# Reading the interface between a minibinder and an anti-sigma factor antagonist

The target was an anti-sigma factor antagonist from Eubacteriales.

Target sequence: MAVAYTTHNRMLTVALSGDIDHHRVKGLVQDLEREIDEVLPRQLIVDCAGITFMDSSGIAVLLRLWQRMEELAGTIQVTGLPDQPARVLRAAGLQRLIPLT

Starting minibinder sequence: SKDVLRVIAVIVKDAPELRDLIEDNIISAKRHFNFTEEEKAILDQAIEVIRNGGPSEEVEELLRQAL

Predicted starting complex, target first:
């Protein structure tokens, strides 16, 4: 799993790649929260085009990011989410909170 | 809204060590989905079990009770 950050003005883009599972999620959340707290973005874009697998712990990460952006009065969107994890997100009804593009 | 609790229960089962993240997920769900007062009380109990260092099995059972 790899994480890459790009900042432009008040927009933070996080590119995620590889497998997201519960063994990596704690470190991922800490890294993401630290970057968000440093940037204080108005818009968070989570680019998921490189994700090959996501279990339920990956959904927990997206929920936490959504909550963090609510606390900052900003927005979140997820782009490029592959079919398998997108189906999991929609089954949970989370597309109502987290726009998928 | 109960679909979100099913997902959280799976997280509790698969990755019980993610206690802070699970707590945050339950708080978010309670805040943003419509639950009855009985269901909210059950979710509050689940949060309390997490905060007190209680067993993840109890958290999972409480979540399923709210379903």
């Amino acid at each position: 799993m790899a994480v890459a950050y790009t900042t432009h003005n008040r927009m933070l883009t996080v590119a995620l790649s590889g497998d997201i599972d519960h063994h990596r999620v704690k470190g991922l959340v800490q890294d993401l929260e630290r970057e968000i707290d440093e940037v204080l973005p108005r818009q968070l874009i989570v680019d998921c085009a490189g994700i090959t697998f996501m279990d339920s712990s990956g959904i927990a990460v997206l929920l936490r990011l959504w909550q963090r952006m609510e606390e900052l009065a900003g927005t979140i969107q997820v782009t490029g989410l592959p079919d398998q994890p997108a189906r999991v997100l929609r089954a949970a009804g989370l597309q109502r909170l987290i726009p998928l593009t | 809204s109960k679909d979100v609790l099913r997902v959280i229960a799976v997280i509790v089962k698969d990755a019980p060590e993610l206690r802070d993240l699970i707590e945050d997920n339950i708080i978010s769900a309670k805040r943003h989905f419509n639950f009855t007062e009985e269901e909210k009380a059950i979710l509050d109990q689940a949060i309390e079990v997490i905060r007190n260092g209680g067993p993840s099995e109890e958290v999972e059972e409480l979540l399923r009770q709210a379903l």

All structures and effects on binding described here were computed, and none has been tested in an experiment.

## The middle of the binder's helices

Carrying the replacement of isoleucine 11 to glutamine, the binder was predicted to bind worse than the starting design. Ile11, in the binder's first helix, had rested against the target's Ser56 and Ala60. With glutamine there, the binder could not be placed reliably on the target, so there were no new contacts to interpret. A polar amide was probably a poor substitute for a branched hydrocarbon, and isoleucine stayed.

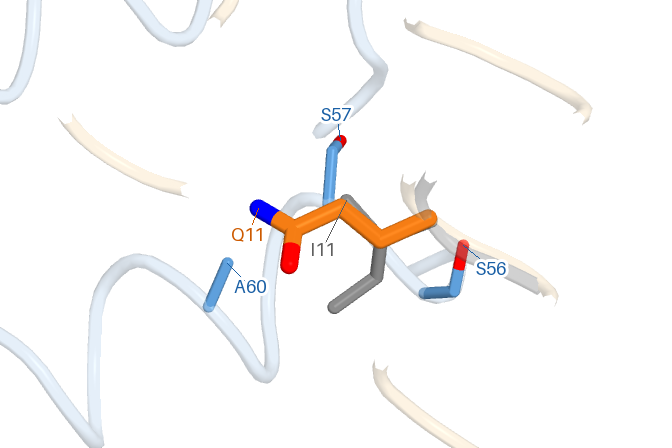
Isoleucine 11 to glutamine, overlaid on the earlier design's pose, with the old side chain in gray, the new one in orange and the target's Ser56, Ser57 and Ala60 in blue. Only one of the repeated predictions is pictured each time, with dashes for its possible hydrogen bonds; only those that persist from model to model count as bonds in the text.

Serine 28 to glutamine, in the second helix, could be thought of as neutral for predicted binding. Serine had formed a hydrogen bond with the target's Gln67, whereas the longer glutamine simply leaned against it. The binder's Ala15 also lost touch with the target's His22. Neither difference seemed to matter much, and the starting design remained the best so far.

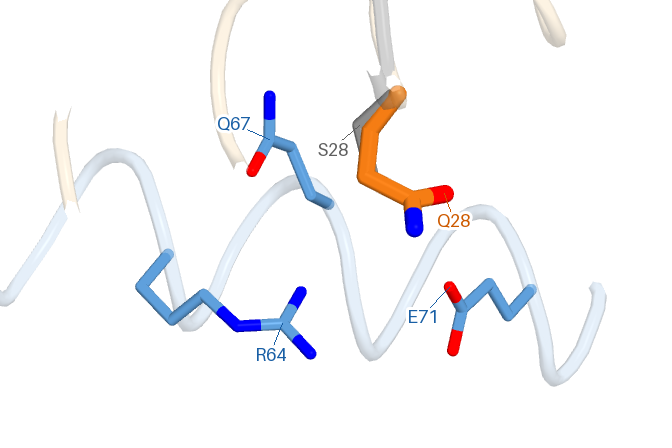
Serine 28 to glutamine near the target's Arg64, Gln67 and Glu71, with the old binder overlaid on the new pose.

The leucine 21 to glycine variant was set against the best design so far, and its modeled binding was inferior. From the second helix, Leu21 had reached the target's Val29, Ala60 and Arg64. The variant gave no trustworthy bound arrangement. Glycine removes the whole side chain and tends to loosen helices, and either effect could have been responsible. Leucine was kept.

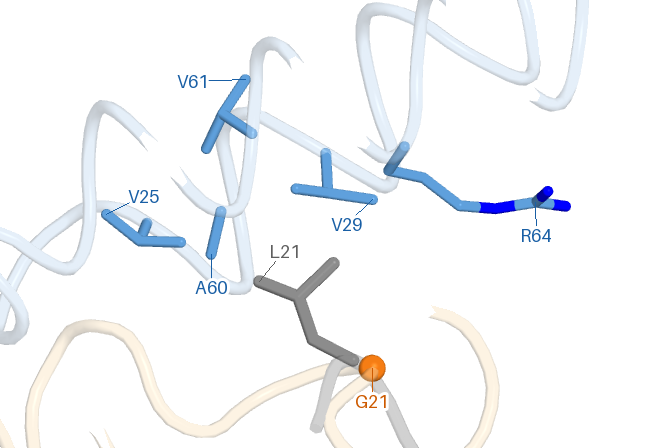
Leucine 21 to glycine, overlaid on the earlier design's pose, near the target's Val25, Val29, Ala60 and Arg64.

With isoleucine 11 changed to serine, the binder was expected to bind worse than the best design so far. Where isoleucine had sat against the target's Ser56 and Ala60, serine only grazed Ile59 and Ala60. Taken with the glutamine variant, this suggested that the position needed nonpolar bulk, so Ile11 stayed.

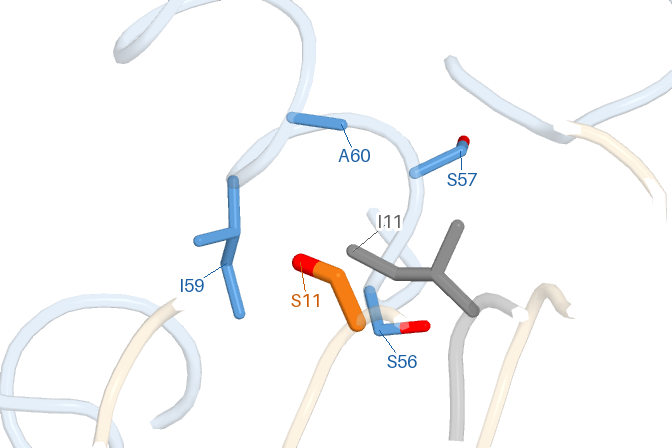
Isoleucine 11 to serine beside the target's Ser56, Ser57, Ile59 and Ala60.

## Around the target's Trp66, Gln67 and Glu70

Phenylalanine 33 to arginine amounted to a large upgrade in predicted binding. In the loop after the binder's second helix, Phe33 had lain against the target's Leu97. Arginine instead formed a salt bridge, a pairing of opposite charges, with the target's Glu70. The first helix gained contacts too: the binder's Asp3, Val4 and Ile8 met the target's Leu97, Trp66 and Leu63, respectively, although the binder's Ala15 left the target's His22.

Changes so far from the replacement suggested that the whole binder had settled differently, so the benefit may have come from the new fit as well as the charge pair. This variant became the best design so far.

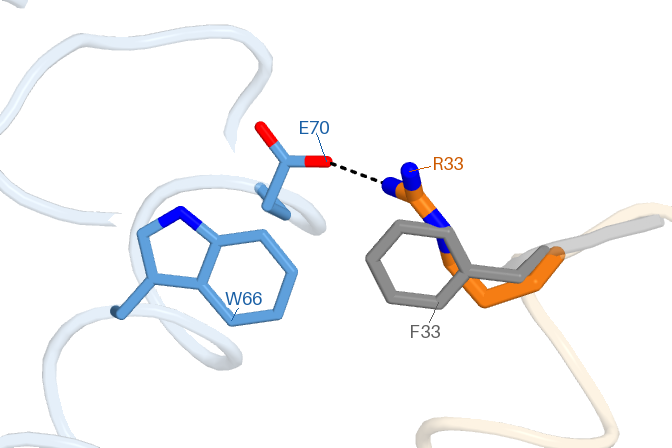
Phenylalanine 33 to arginine near the target's Trp66 and Glu70, with the old binder overlaid on the new pose.

The asparagine 25 to serine variant was compared with that Arg33 design, and its computed binding was superior. In the second helix, Asn25 had touched the target's Leu63 and hydrogen-bonded to its Gln67 through both backbone and side chain. Serine preserved the bonding to Gln67 but gave up Leu63.

Elsewhere, the binder's Ala15 reached the target's Ser57, while the binder's Asp3, Ile8 and Leu21 parted from the target's Leu97, Leu63 and Val25, respectively. These contacts did not readily explain the gain, though a smaller side chain may have let the helix sit more comfortably. The design with Ser25 and Arg33 became the best so far.

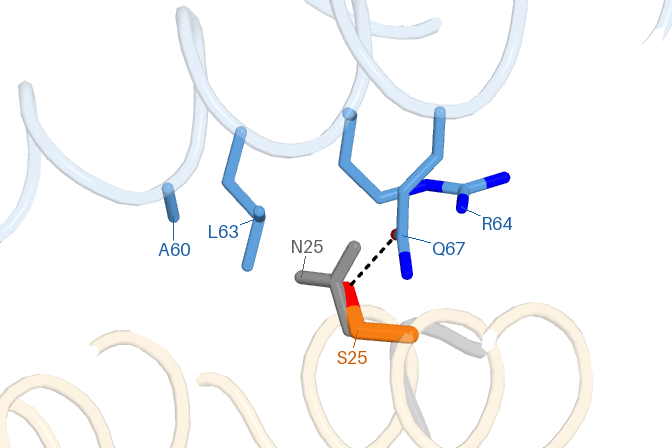
Asparagine 25 to serine beside the target's Ala60, Leu63, Arg64 and Gln67.

## The start of the binder's first helix

Carrying aspartate 3 to glycine, the binder was predicted to bind like the best design so far. Asp3 had rested on the target's Arg96, and glycine left only a faint contact with the target's Leu97. Despite lying beside an opposite charge, the aspartate apparently contributed little. The replacement was not carried forward.

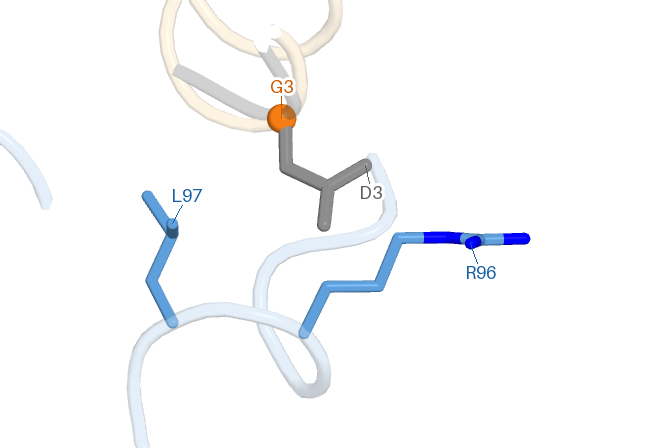
Aspartate 3 to glycine beside the target's Arg96 and Leu97.

Valine 4 to tryptophan was a large downgrade to modeled binding. Both side chains lay against the target's Trp66, but other contacts changed. The binder's Arg33 lost Trp66, its Ser28 stopped leaning on the target's Gln67, and its Asp14 lost a hydrogen bond to the target's Ser56. New contacts from the binder's Asp3, Ile8 and Glu17 did not compensate. The bulky ring probably crowded a spot that suited valine and nudged the binder out of position. Val4 stayed.

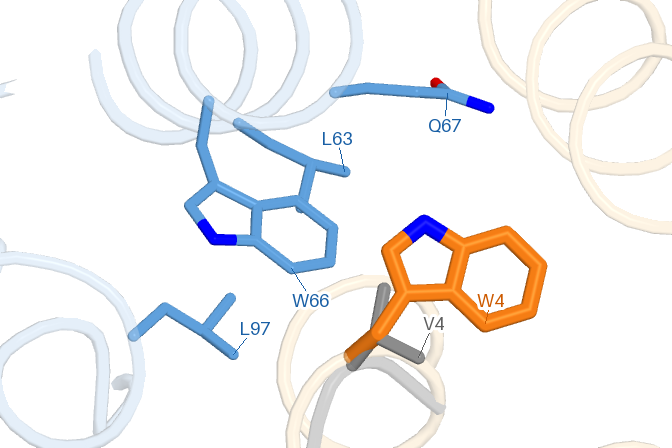
Valine 4 to tryptophan near the target's Leu63, Trp66, Gln67 and Leu97.

Set against the best design so far, the aspartate 3 to glutamine variant was about equal in predicted binding. Glutamine kept the contact with the target's Arg96, added its Leu97 and hydrogen-bonded to the backbone of its Gly93. Meanwhile, the binder's Ala15 and Arg33 slipped off the target's Ser57 and Trp66, respectively. The gains and losses may have canceled, and aspartate was retained.

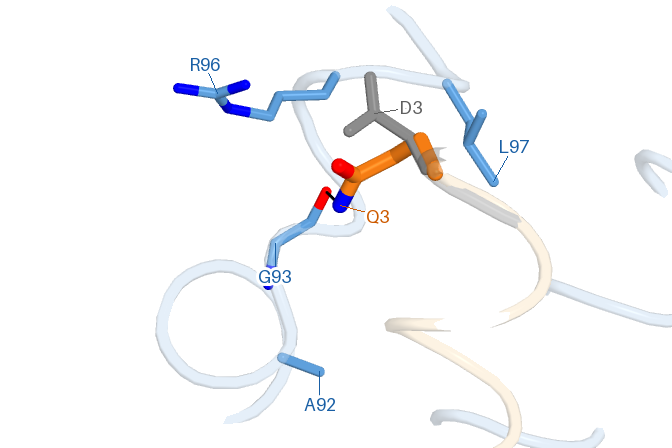
Aspartate 3 to glutamine near the target's Ala92, Gly93, Arg96 and Leu97.

## Either end of the binder's second helix

With leucine 18 changed to glutamate, the binder was expected to bind much like the best design so far. Leu18, in the loop leading into the second helix, had touched the target's Ser57. Glutamate kept that contact, added a hydrogen bond to it and reached the target's Val25.

Nearby, the binder's Glu17 also bonded to Ser57, and its Ala15 met the target's Ser56. However, the binder's Asp14 let go of Ser56, and its Arg33 left the target's Trp66. The loop seemed to accommodate an acid by trading interactions, with no net benefit, so leucine stayed.

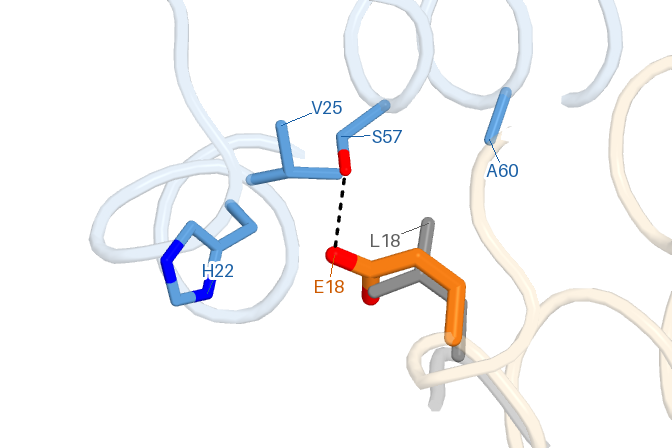
Leucine 18 to glutamate near the target's His22, Val25, Ser57 and Ala60.

Histidine 32 to arginine could be regarded as a neutral replacement for computed binding. At the end of the second helix, His32 had lain against the target's Glu70 and Glu71. Arginine still touched Glu71 and hydrogen-bonded to the backbone of Glu70, but it formed no salt bridge. Simply placing another positive charge near these acids was apparently not enough, and histidine was kept.

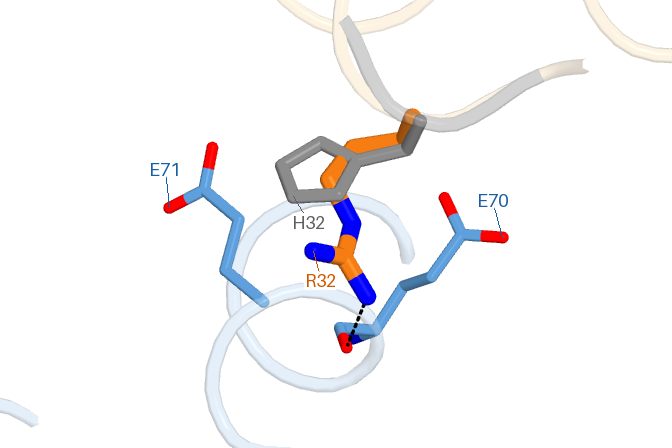
Histidine 32 to arginine beside the target's Glu70 and Glu71.

## Along the binder's first helix and the adjoining loop

The isoleucine 11 to serine variant, now built on the design with Ser25 and Arg33, was far inferior to that design in predicted binding. Here Ile11 had nestled among the target's Ile59, Ala60 and Leu63, while serine merely brushed Ile59 and Ala60.

The binder's Asp14 was left holding the target's Ser56 through a backbone hydrogen bond alone, and its Ala15 lost the target's Ser57. Fresh contacts from the binder's Val7 and Ile8 did not make up the difference. As before, serine was probably too small and polar to cover this hydrophobic patch, and it was dropped.

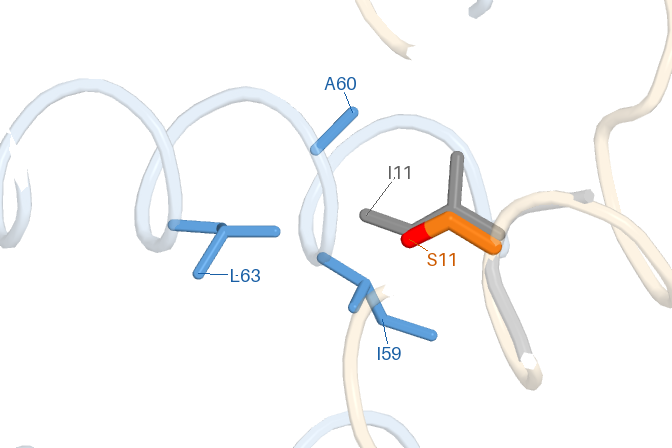
Isoleucine 11 to serine beside the target's Ile59, Ala60 and Leu63.

Carrying aspartate 3 to histidine, the binder matched the best design so far in modeled binding. Aspartate had touched only the target's Arg96, whereas histidine spread across Gly93, Arg96 and Leu97 and hydrogen-bonded to the Gly93 backbone. The binder's Arg33 gained packing against the target's Glu70, but its Val7 and Ala15 lost the target's Leu94 and Ser57, respectively. With glycine, glutamine and histidine all neutral, position 3 looked permissive. Asp3 remained.

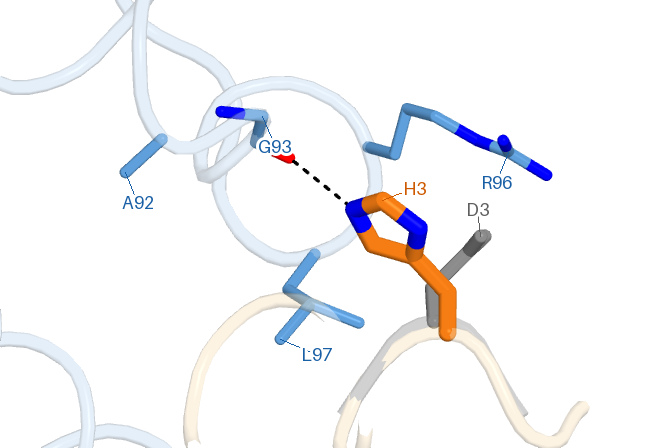
Aspartate 3 to histidine near the target's Ala92, Gly93, Arg96 and Leu97.

Leucine 18 to arginine represented a steep downgrade to predicted binding. The side chain left the target's Ser57 for its His22, resting against that residue and hydrogen-bonding to its backbone. The binder also lost contacts from Ile11 to the target's Leu63 and from Ala15 to Ser57, along with the hydrogen bond from its Asp14 to the target's Ser56.

Since glutamate had been tolerated, losing leucine was unlikely to be the whole problem. Arginine's length or positive charge more plausibly disturbed the loop and the neighboring helix. Leu18 stayed.

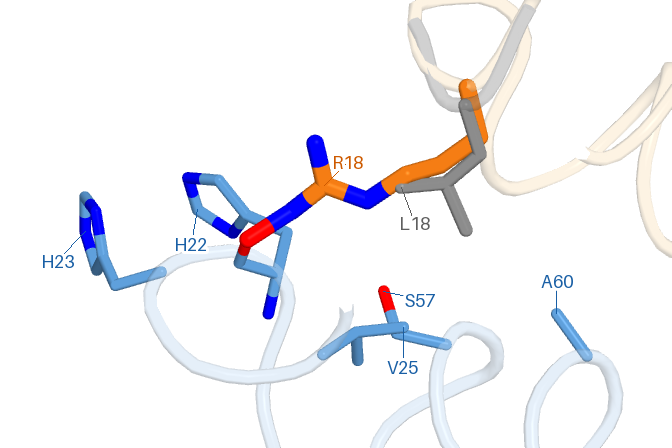
Leucine 18 to arginine near the target's His22, His23, Val25 and Ser57.

The valine 7 to glutamate variant was weighed against the best design so far, and its computed binding was far weaker. Like valine, glutamate reached from the first helix to the target's Leu63 and Leu94. The binder's Asp3 gained the target's Leu97, but its Val10, Ile11 and Ala15 lost the target's Ala92, Leu63 and Ser57, respectively. A charged group pressed between leucines gives up water without gaining a polar partner, which likely explained why the same neighbors produced such a different outcome. Valine was retained.

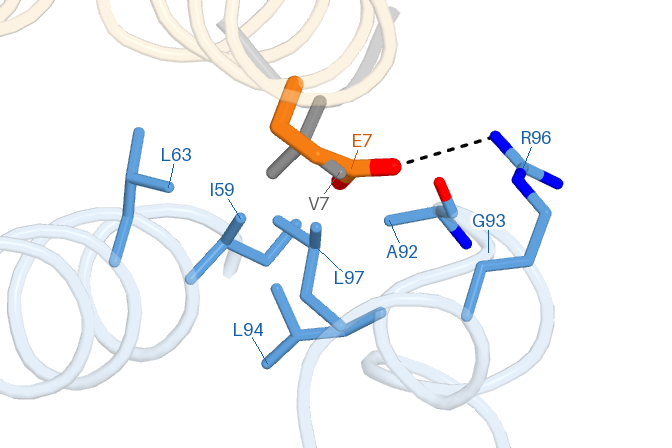
Valine 7 to glutamate near the target's Ile59, Leu63, Ala92, Leu94 and Leu97.

## The polar edges of the interface

With serine 28 changed to histidine, the binder was predicted to bind about as well as the best design so far. In the second helix, Ser28 had touched the target's Gln67 and hydrogen-bonded to its Glu71. Histidine only skimmed those residues and the target's Arg64, while the binder's Ala15 lost the target's Ser57. As the earlier glutamine variant had suggested, hydrogen bonding from this position seemed dispensable. The replacement was not kept.

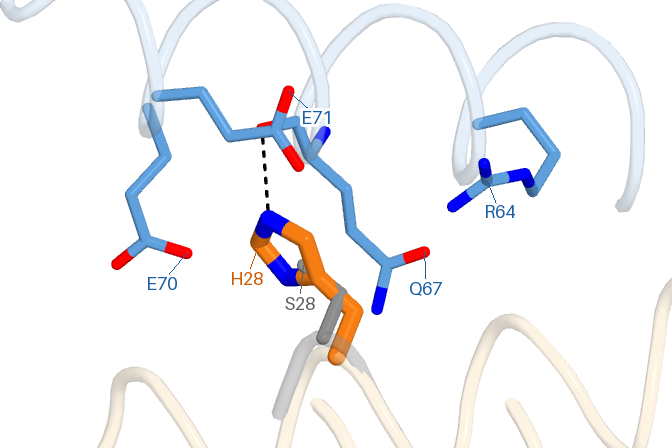
Serine 28 to histidine near the target's Arg64, Gln67, Glu70 and Glu71.

Alanine 15 to histidine counted as neutral for expected binding. In the loop after the first helix, Ala15 had touched the target's His22 and Ser57. Histidine lay against the target's Ser56 and Ser57, hydrogen-bonding to the former and to the backbone of the latter. The binder's Glu17 and Leu18 picked up contacts with the target's Lys26, but its Asp20 lost a salt bridge to that lysine and its Asp14 no longer rested on Ser56. The exchange appeared roughly even, and alanine stayed.

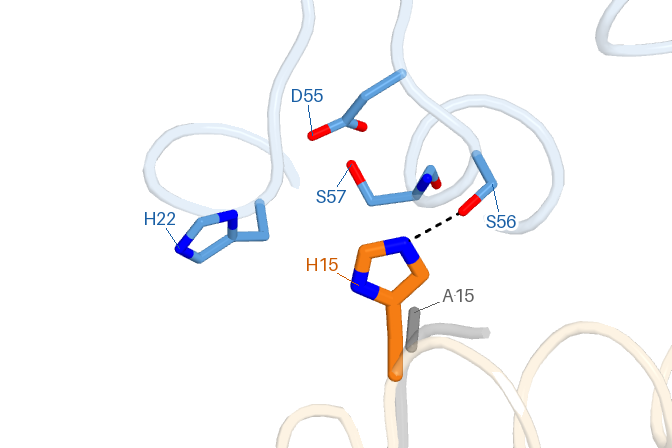
Alanine 15 to histidine near the target's His22, Asp55, Ser56 and Ser57.

## The whole interface

The best design overall carried phenylalanine 33 to arginine and asparagine 25 to serine. It was predicted to bind far better than the starting design, and its interface was modeled with confidence.

Final sequence: SKDVLRVIAVIVKDAPELRDLIEDSIISAKRHRNFTEEEKAILDQAIEVIRNGGPSEEVEELLRQAL

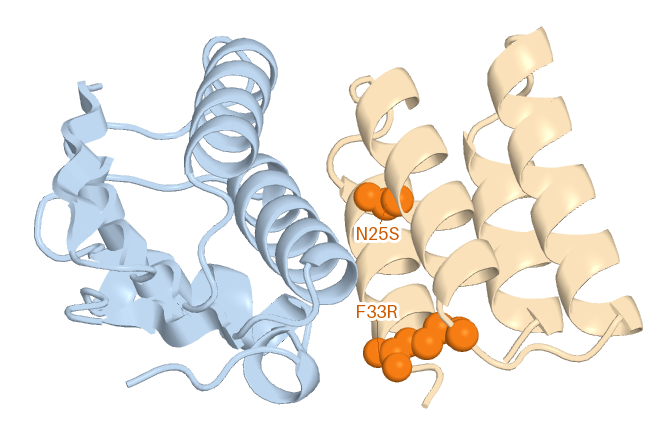
The final complex, with the target in pale blue, the binder in pale orange and the binder's replaced side chains, Ser25 and Arg33, as orange spheres.

## What this target wants from a binder

The predictions favored branched, nonpolar side chains along the binder's first helix: Val4 against the target's Trp66, Val7 against its Leu63 and Leu94, and Ile11 against its Ile59, Ala60 and Leu63. They also preferred leucine to glycine at binder position 21, though that was tested only in the starting design. Beside this hydrophobic center, they favored a small hydrogen-bonding serine at position 25, facing the target's Gln67, and an arginine at position 33 to pair with its Glu70.

Binder positions 3, 15, 28 and 32 accepted the replacements tried, but new hydrogen bonds there brought no predicted gain. Position 18 accepted leucine or glutamate. The choices the predictions disfavored were a bulky ring at position 4, an acid at 7, a polar side chain at 11, arginine at 18 and glycine at 21.